# Design review of a minibinder against an HxlR-type protein

The target was the HTH hxlR-type domain-containing protein from Actinomycetes.

Target sequence: MPLRSDWSGNVCPIARGIDAVGDPWVLLILREVLAGARRFDDFKRRLDAADNVLSSRLSGMVSAGLLEARPYTTGPRPRVEYFPTRAATDALPILQAYAAWAHEHRPSENETPAFTVICGACGVASDRSEVCEHCGALLDVDHEVAWRRPGPWEGRLVTLG

Starting binder sequence: NELLEEFYQVLKKEGGGMTEEEMKELMKDFENDENWSESKAQMKIMINDPDFLRQFVKVWKQN

Predicted starting complex, target first:
């Protein structure tokens, strides 16, 4: 990937959003941390990314206020667990919008079982990114939105947050 | 290497009263870590966040 321009001061809020979260690995790390990943080895197993890519993205996301680092005891010295901040949890609808867009415009036969967003209030699957079309509840961390995920997760339910 | 030297200087300046022996011990753990990429992320975080550095050192001393 070529170097990305610095849009942190751009007058357009879309550009500032892209500056903060518009990296493929940042978005995929956000996906996994909201689904419960916390440790470097969690991200490595879930994402199949090169170690140096994970290292640079995780430290950068802490610096950018998307993740909070917390030490934990494991061996001769502490390691770090990465927790989502409010900025990260507020990005959940962005991820759901990617999924909704891709379901319409980039469908795949490999998506088995189907990725689904489950409303935390009514328990019904939603096709939307932000608001459940069935009951009007928000599809976010504060309202216990959950996912069923394809592939190795085999449709198991995970509550985001 | 530049990252290790920078981390050492931050430990000395911001590490909350670490002795020379404590700093040498901790630096050895980072220098010898087989998972260098994970260590690199941790050092970069601590270099940029003195409050986190002190929290990390406190947890380390409890080991």
């Amino acid at each position: 990937m070529p170097l990305r321009s610095d849009w942190s001061g751009n007058v357009c809020p879309i550009a500032r959003g892209i500056d903060a979260v518009g990296d493929p690995w940042v978005l995929l790390i956000l996906r996994e941390v909201l689904a419960g990943a916390r440790r470097f080895d969690d991200f490595k197993r879930r994402l199949d990314a090169a170690d140096n890519v994970l290292s640079s993205r995780l430290s950068g996301m802490v610096s950018a206020g998307l993740l909070e680092a917390r030490p934990y005891t494991t061996g001769p010295r502490p390691r770090v667990e990465y927790f989502p901040t409010r900025a990260a949890t507020d990005a959940l609808p962005i991820l759901q919008a990617y999924a909704a867009w891709a379901h319409e415009h980039r469908p795949s036969e490999n998506e088995t079982p189907a990725f689904t967003v489950i409303c935390g209030a009514c328990g019904v699957a939603s096709d939307r990114s932000e608001v459940c079309e069935h009951c009007g509840a928000l599809l976010d961390v504060d309202h216990e939105v959950a996912w069923r995920r394809p592939g190795p997760w085999e449709g198991r339910l995970v509550t985001l947050g | 290497n530049e990252l290790l030297e920078e981390f050492y200087q931050v430990l000395k300046k911001e590490g909350g009263g670490m002795t020379e022996e404590e700093m040498k011990e901790l630096m050895k753990d980072f220098e010898n870590d087989e998972n260098w990429s994970e260590s690199k992320a941790q050092m970069k975080i601590m270099i940029n966040d003195p409050d986190f550095l002190r929290q990390f050192v406190k947890v380390w001393k409890q080991n």

All structures and outcomes described here were predicted by a model, and none was measured in an experiment.

## Helices 2 and 3 of the binder

The first step made D29→M + F30→Y in helix 2 of the starting binder, and predicted binding was weaker. Both original side chains had rested against target R77, whereas M29 met target P76 and Y30 met target P78. Binder L26 and Q42 also lost their hold on that arginine. Loosening the group around it may have caused the decline, though neither mutation was tested alone. The starting sequence remained the template, the best design so far on which each step was built.

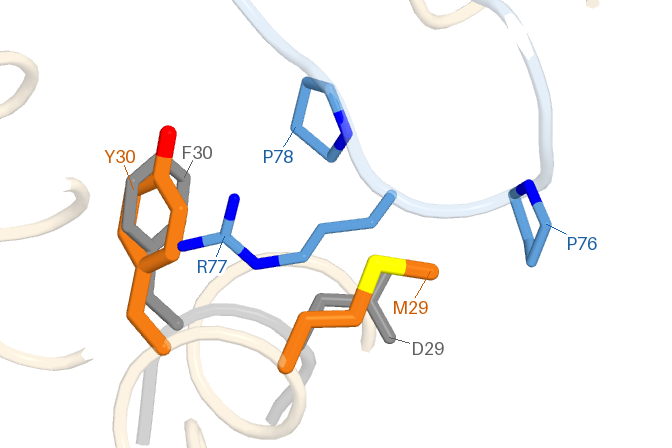
D29→M + F30→Y beside target P76, R77 and P78, with old side chains in gray, new ones in orange and target residues in blue. Only one of the repeated predictions is pictured each time, with dashes for its possible hydrogen bonds; only those that persist from model to model count as bonds in the text.

S37→A, in helix 3, was favored by the calculation and entered the template. Like serine, alanine lay against target D51 and hydrogen-bonded through its backbone to target S55. The unchanged contacts did not explain the gain, although alanine's greater preference for helices may have contributed.

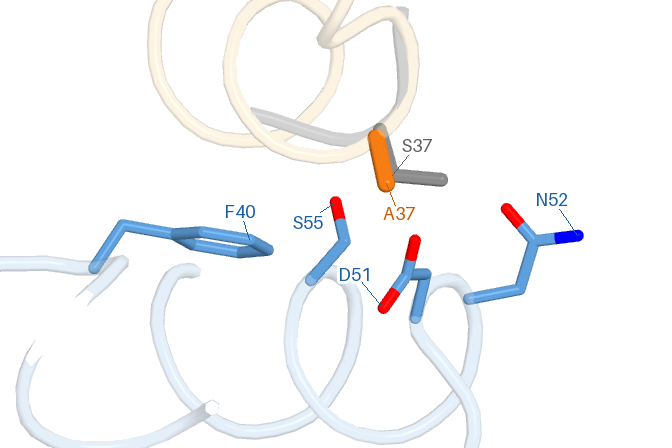
S37→A with target F40, D51, N52 and S55.

With F30→Y + A37→V, predicted binding was much weaker. The model could not place the binder reliably, so the contacts of F30 with target R77, and of A37 with target D51 and S55, could not be followed. Beta-branched valine suits a helix less well than alanine, but its effect could not be separated from the tyrosine's.

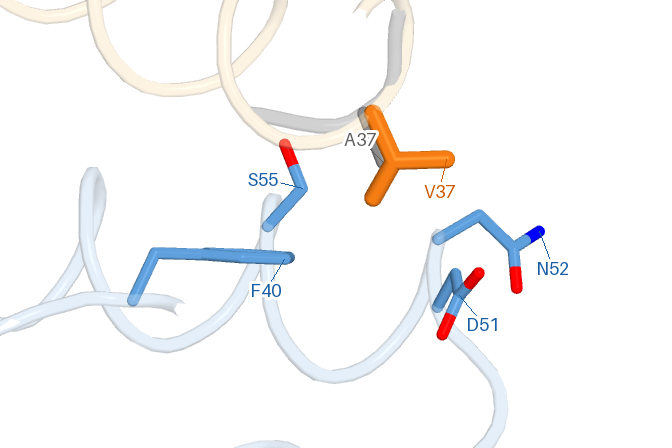
A37→V near target F40, D51, N52 and S55.

The helix 3 pair K40→T + A41→Q was strongly disfavored by the calculation. In the template, K40 hydrogen-bonded to target N52, and A41 sat against target S55 with a backbone hydrogen bond to it. The mutant had no dependable bound arrangement. Threonine may have been too short to replace the lysine, or glutamine too large to replace the alanine.

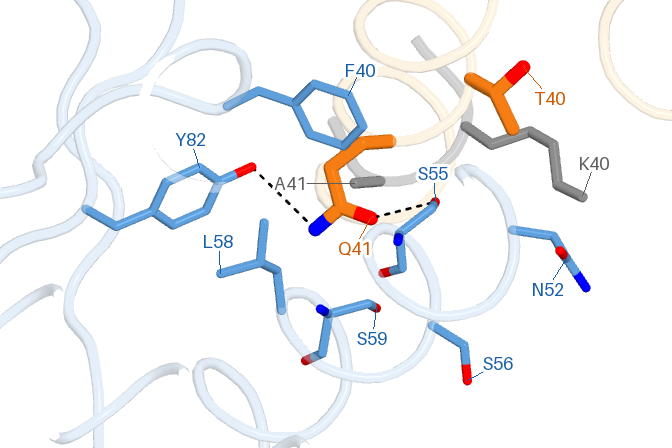
K40→T + A41→Q among target residues including F40, N52, S55 and S59.

## The target's T73–P78 loop and the surface beside it

F56→Y + N63→Q made predicted binding stronger, and both mutations were carried forward. In helix 4, Y56 kept the phenylalanine's contact with target P78 and added hydrogen bonds to target R77 and the P78 backbone, as a ring bearing a hydroxyl can. At the binder's C-terminus, N63 had hydrogen-bonded to target T73. The longer Q63 instead lay along target T73, R77 and P78 and bonded to the P76 backbone. Both engaged the loop more fully, and this step alone could not divide the credit.

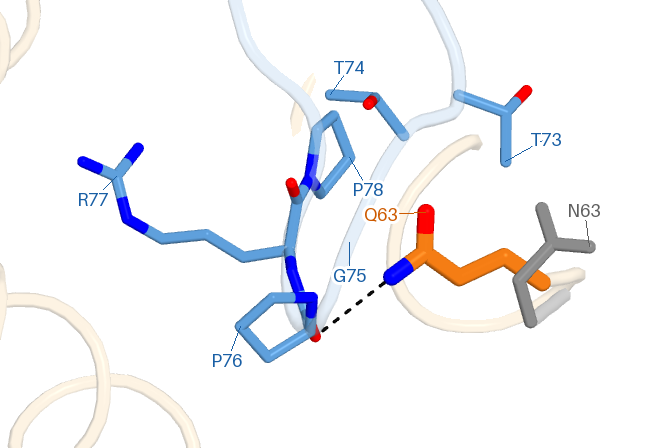
N63→Q alongside the target loop from T73 to P78.

I45→F, in helix 3, left predicted binding much weaker. Isoleucine had nestled among target S59, V62, A69 and Y82. Phenylalanine kept target A69 and Y82 and reached V80 but lost S59 and V62, while binder N35 gained a hydrogen bond to target D41. The large, flat ring probably fitted this mostly hydrophobic patch less well.

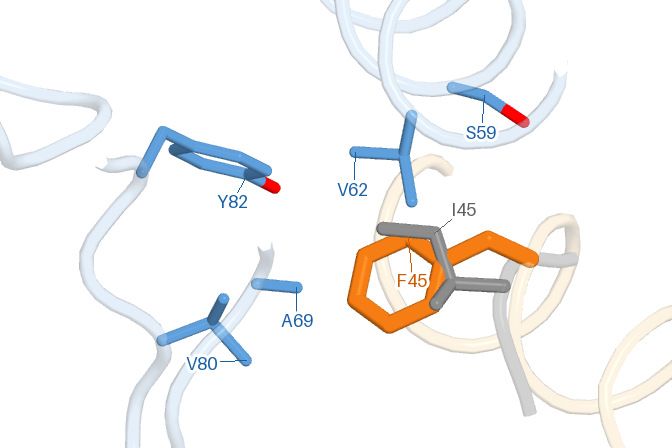
I45→F with target S59, V62, A69, V80 and Y82.

The calculation strongly disfavored Q42→K, a turn away on the same helix. Glutamine had hydrogen-bonded to target R77 and touched R79 and V80. Lysine kept target V80 and bonded to the P78 backbone, but brought a positive charge close to R77. Binder L26, F30 and D33 all lost contact with that arginine, which suggested that repulsion had displaced it.

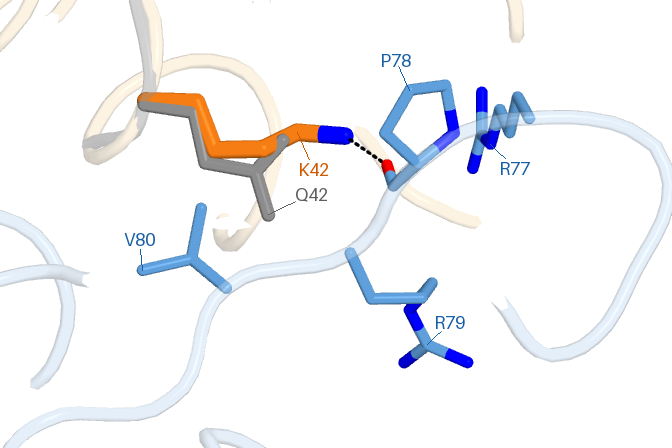
Q42→K beside target R77, P78, R79 and V80.

Q42→K + F52→L was also strongly disfavored by the calculation, and no trustworthy complex emerged. In the template, F52 of helix 4 covered target A69, R70, P71 and V80. Leucine would offer less surface there, but the lysine had already been damaging alone, so little could be concluded about binder position 52.

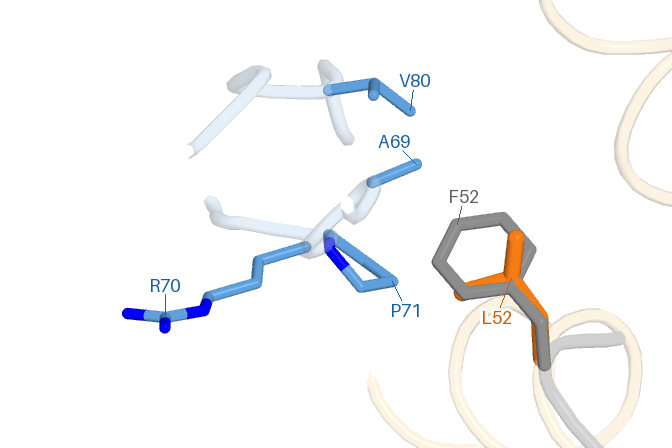
F52→L near target A69, R70, P71 and V80.

Predicted binding was much weaker after E38→I in helix 3. Isoleucine preserved the packing against target F40 and R79, and binder A37 also came to touch F40, but the salt bridge to target R79 was gone. That ion pair apparently outweighed any cost of holding the glutamate near the like charge of target D41.

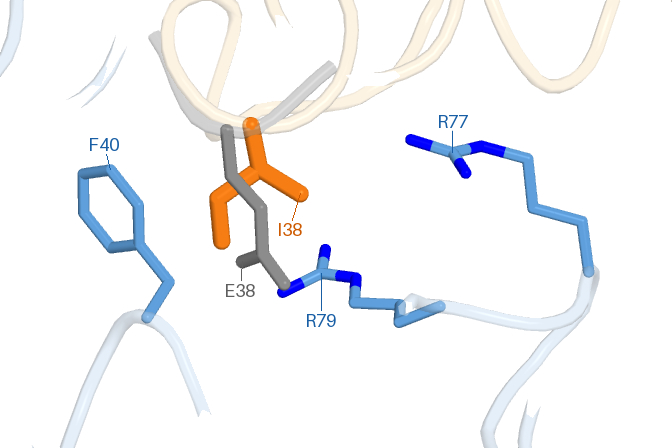
E38→I with target F40, R77 and R79.

A41→E likewise gave much weaker predicted binding. Glutamate touched target S55 and extended to S59, but the backbone hydrogen bond that alanine had made to S55 disappeared. Binder E38 stopped packing against target R79, and binder I45 lost target Y82. A larger side chain here seemed to disturb the seating of helix 3.

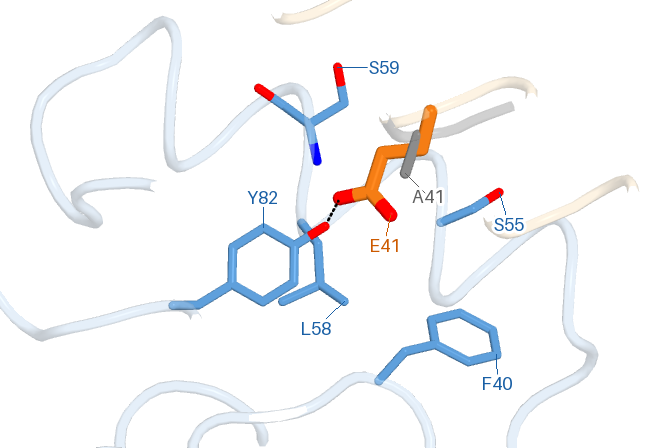
A41→E among target F40, S55, L58, S59 and Y82.

The step combining D33→N + I45→R was strongly disfavored by the calculation, and the binder adopted a different placement. D33, in the loop before helix 3, had formed salt bridges with target R77 and R79, whereas neutral N33 only touched target P76. R45 found no consistent partner in place of isoleucine's contacts. Either removing an acid from the arginines or offering a charge to a hydrophobic patch could have been responsible.

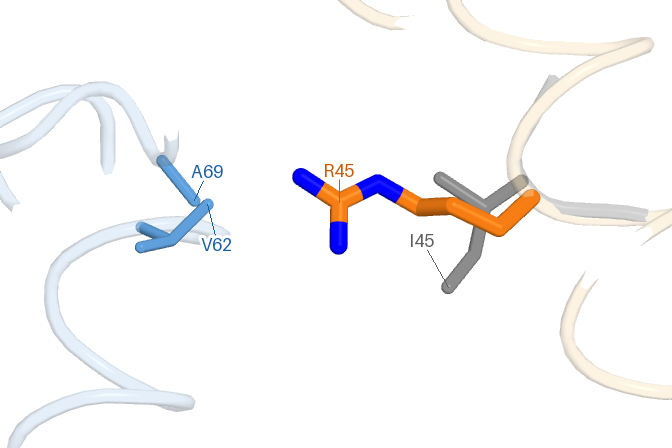
I45→R near target V62 and A69, with the old binder superimposed on the new pose.

## The binder's C-terminus and helix 4

E38→I + Q63→Y made predicted binding much weaker. Y63 spread over target T73, P76, R77 and P78 and bonded to the backbone of T74 instead of P76. I38 again lacked the salt bridge to target R79, and binder L26 and W60 lost target R77. Because E38→I had been costly alone, the result showed only that the tyrosine did not rescue it.

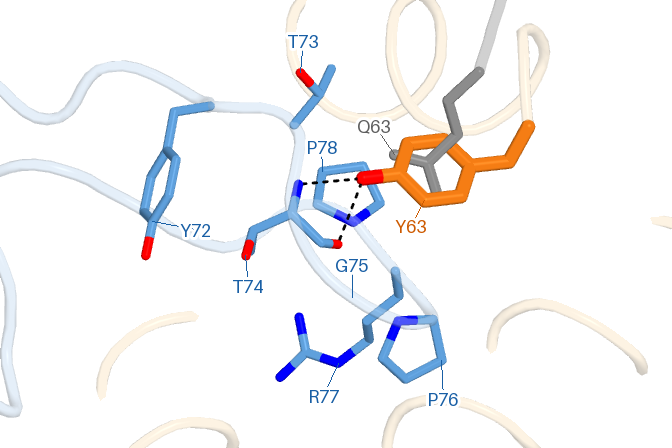
Q63→Y along target residues Y72 to P78.

Q63→I left predicted binding about the same, and the template kept its glutamine. Isoleucine maintained contact with target T73, R77 and P78 without the hydrogen bond to the P76 backbone, so that bond appeared to contribute little.

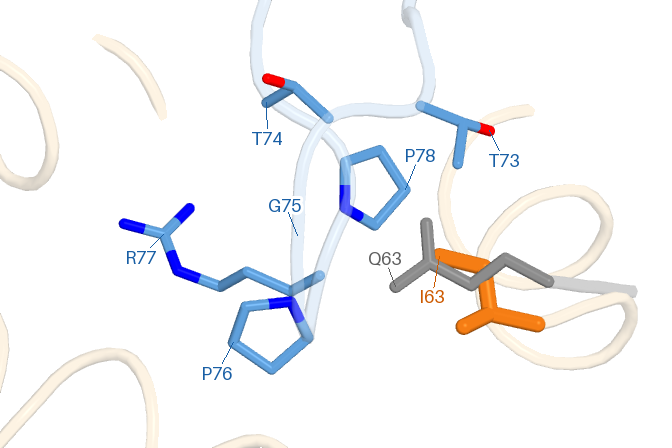
Q63→I beside the target loop from T73 to P78.

The calculation neither favored nor disfavored D29→S + Q55→I, and the pair was not adopted. S29 in helix 2 still touched target R77, and I55 in helix 4 lay on target P71 as the glutamine had. These contacts seemed to tolerate different chemistry, although opposing effects might have cancelled.

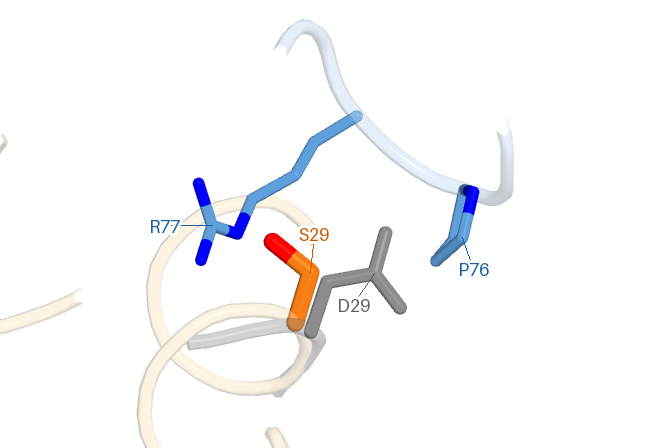
D29→S with target P76 and R77.

For F30→Y + Y56→L, predicted binding was much weaker. Y30 retained the phenylalanine's contact with target R77. L56 touched target P71 and P78 but could not supply the tyrosine's hydrogen bonds, and binder D33 lost its salt bridge to target R79. These polar losses were a plausible cause, though every pair containing F30→Y had been disfavored.

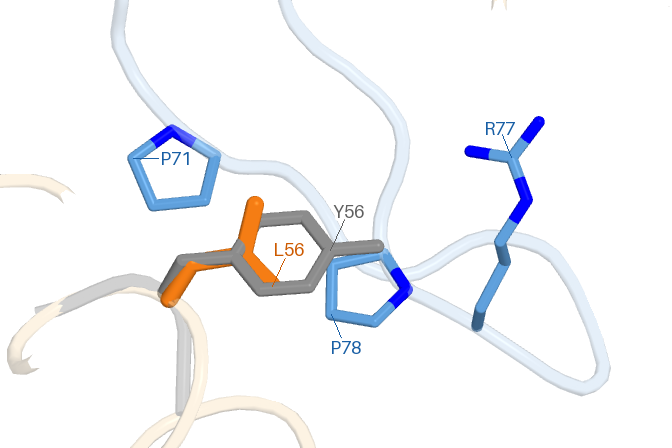
Y56→L near target P71, R77 and P78.

## The binding face of helices 3 and 4

A41→I was strongly disfavored by the calculation. Isoleucine reached beyond target S55 to F40, L58, S59 and Y82, but forfeited the backbone hydrogen bond to S55. Binder A37 and K44 gained packing, while binder E38, I45 and F52 lost theirs against target R79, Y82 and V80, respectively. As with glutamate, added bulk seemed to unseat the neighbors, pointing to size more than polarity.

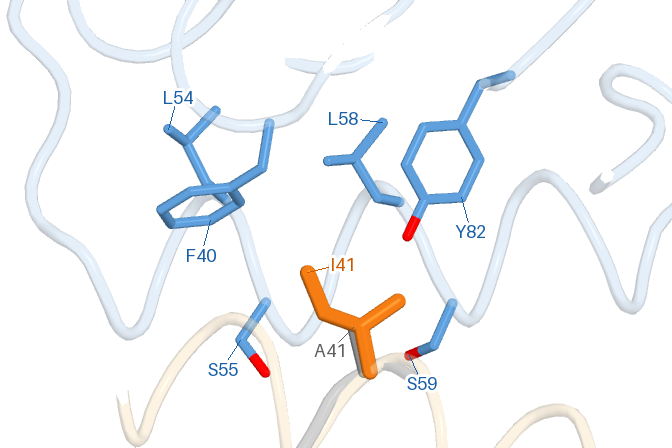
A41→I among target F40, L54, S55, L58, S59 and Y82.

Y56→F + K61→L, both in helix 4, weakened predicted binding. F56 stayed against target P78 but lost the hydrogen bonds to R77 and the P78 backbone. New interactions of binder D29 with target P76 and R77, including a salt bridge, did not compensate. Neither residue at binder position 61 held a lasting target contact, making the missing hydroxyl the likelier cause, though an indirect effect of leucine remained possible.

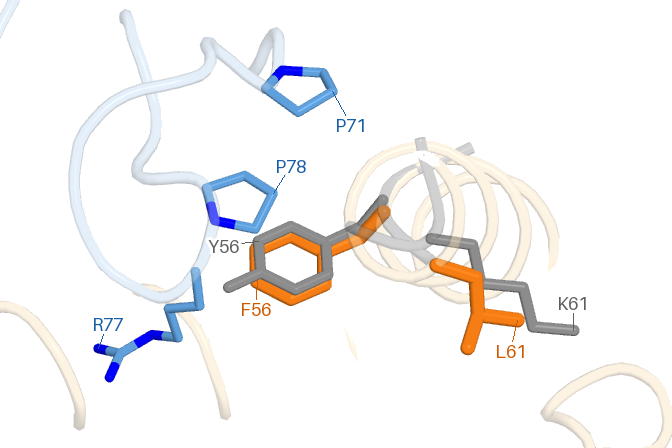
Y56→F + K61→L with target P71, R77 and P78.

A41→L + I45→M produced much weaker predicted binding. L41 touched target F40, S55, L58 and S59, but the backbone hydrogen bonds from binder positions 37 and 41 to S55 were lost. M45 retained target V62 and Y82 while giving up S59 and A69. This resembled the earlier crowding at position 41, although methionine may have shared the blame.

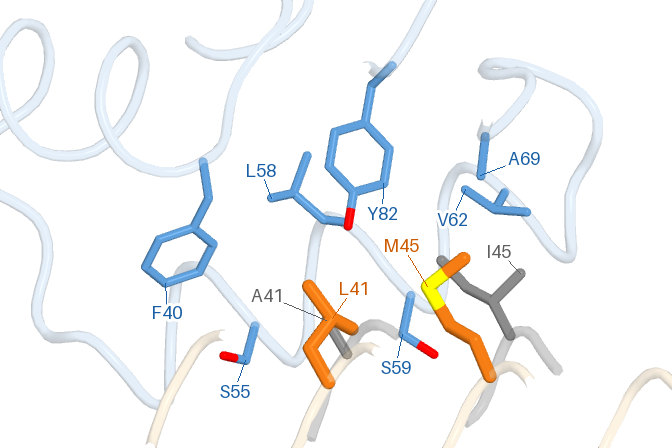
A41→L + I45→M with target F40, S55, L58, S59, V62, A69 and Y82.

Q42→E + K44→H, in helix 3, was favored by the calculation and became the template. Where glutamine had hydrogen-bonded to target R77, E42 formed salt bridges with R77 and R79, kept its packing and bonded to the target V80 backbone. H44, like the lysine before it, only grazed target S59. Charge complementarity was the likelier explanation and agreed with the result for Q42→K, but the glutamate was never tested alone.

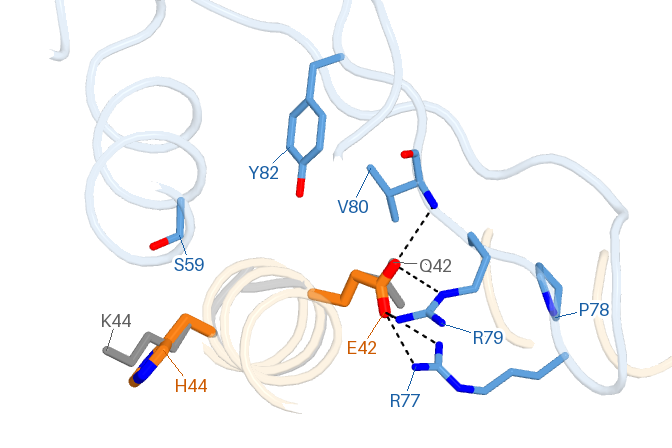
Q42→E + K44→H with target S59, R77, P78, R79, V80 and Y82.

## The interface as a whole

The best design carried S37→A + Q42→E + K44→H + F56→Y + N63→Q. Its predicted binding was much stronger than that of the starting binder, and its interface was modelled with confidence.

Final binder sequence: NELLEEFYQVLKKEGGGMTEEEMKELMKDFENDENWAESKAEMHIMINDPDFLRQYVKVWKQQ

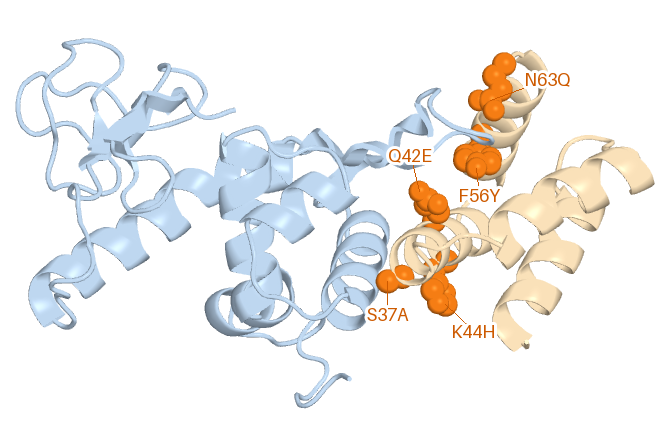
The final complex, with the target in pale blue, the binder in pale orange and side chains that differ from the start as orange spheres.

The predictions favored a binder that met target R77 and R79 with acids, supplied here by D33, E38 and E42. Binder L26, D29, F30 and W60 also surrounded target R77, and binder S39 hydrogen-bonded to it. A lysine at binder position 42 or an isoleucine in place of E38 was strongly disfavored.

Along helix 3, the calculation preferred alanine at 37 and 41, where the backbone bonded to target S55, and isoleucine at 45 against the patch around target V62, A69 and Y82. Every design with a larger residue at 41 or a replacement at 45 had much weaker predicted binding, even when it made new contacts.

On helix 4, the favored designs kept F52 over the target's strands and placed tyrosine at 56, where it could both cover target P78 and hydrogen-bond to the loop. Binder positions 29, 55 and 63 looked the most tolerant of change, while tyrosine at 30 remained suspect. Above all, the predictions argued against crowding helix 3 where it met the target and against reducing the negative charge facing the target's arginines.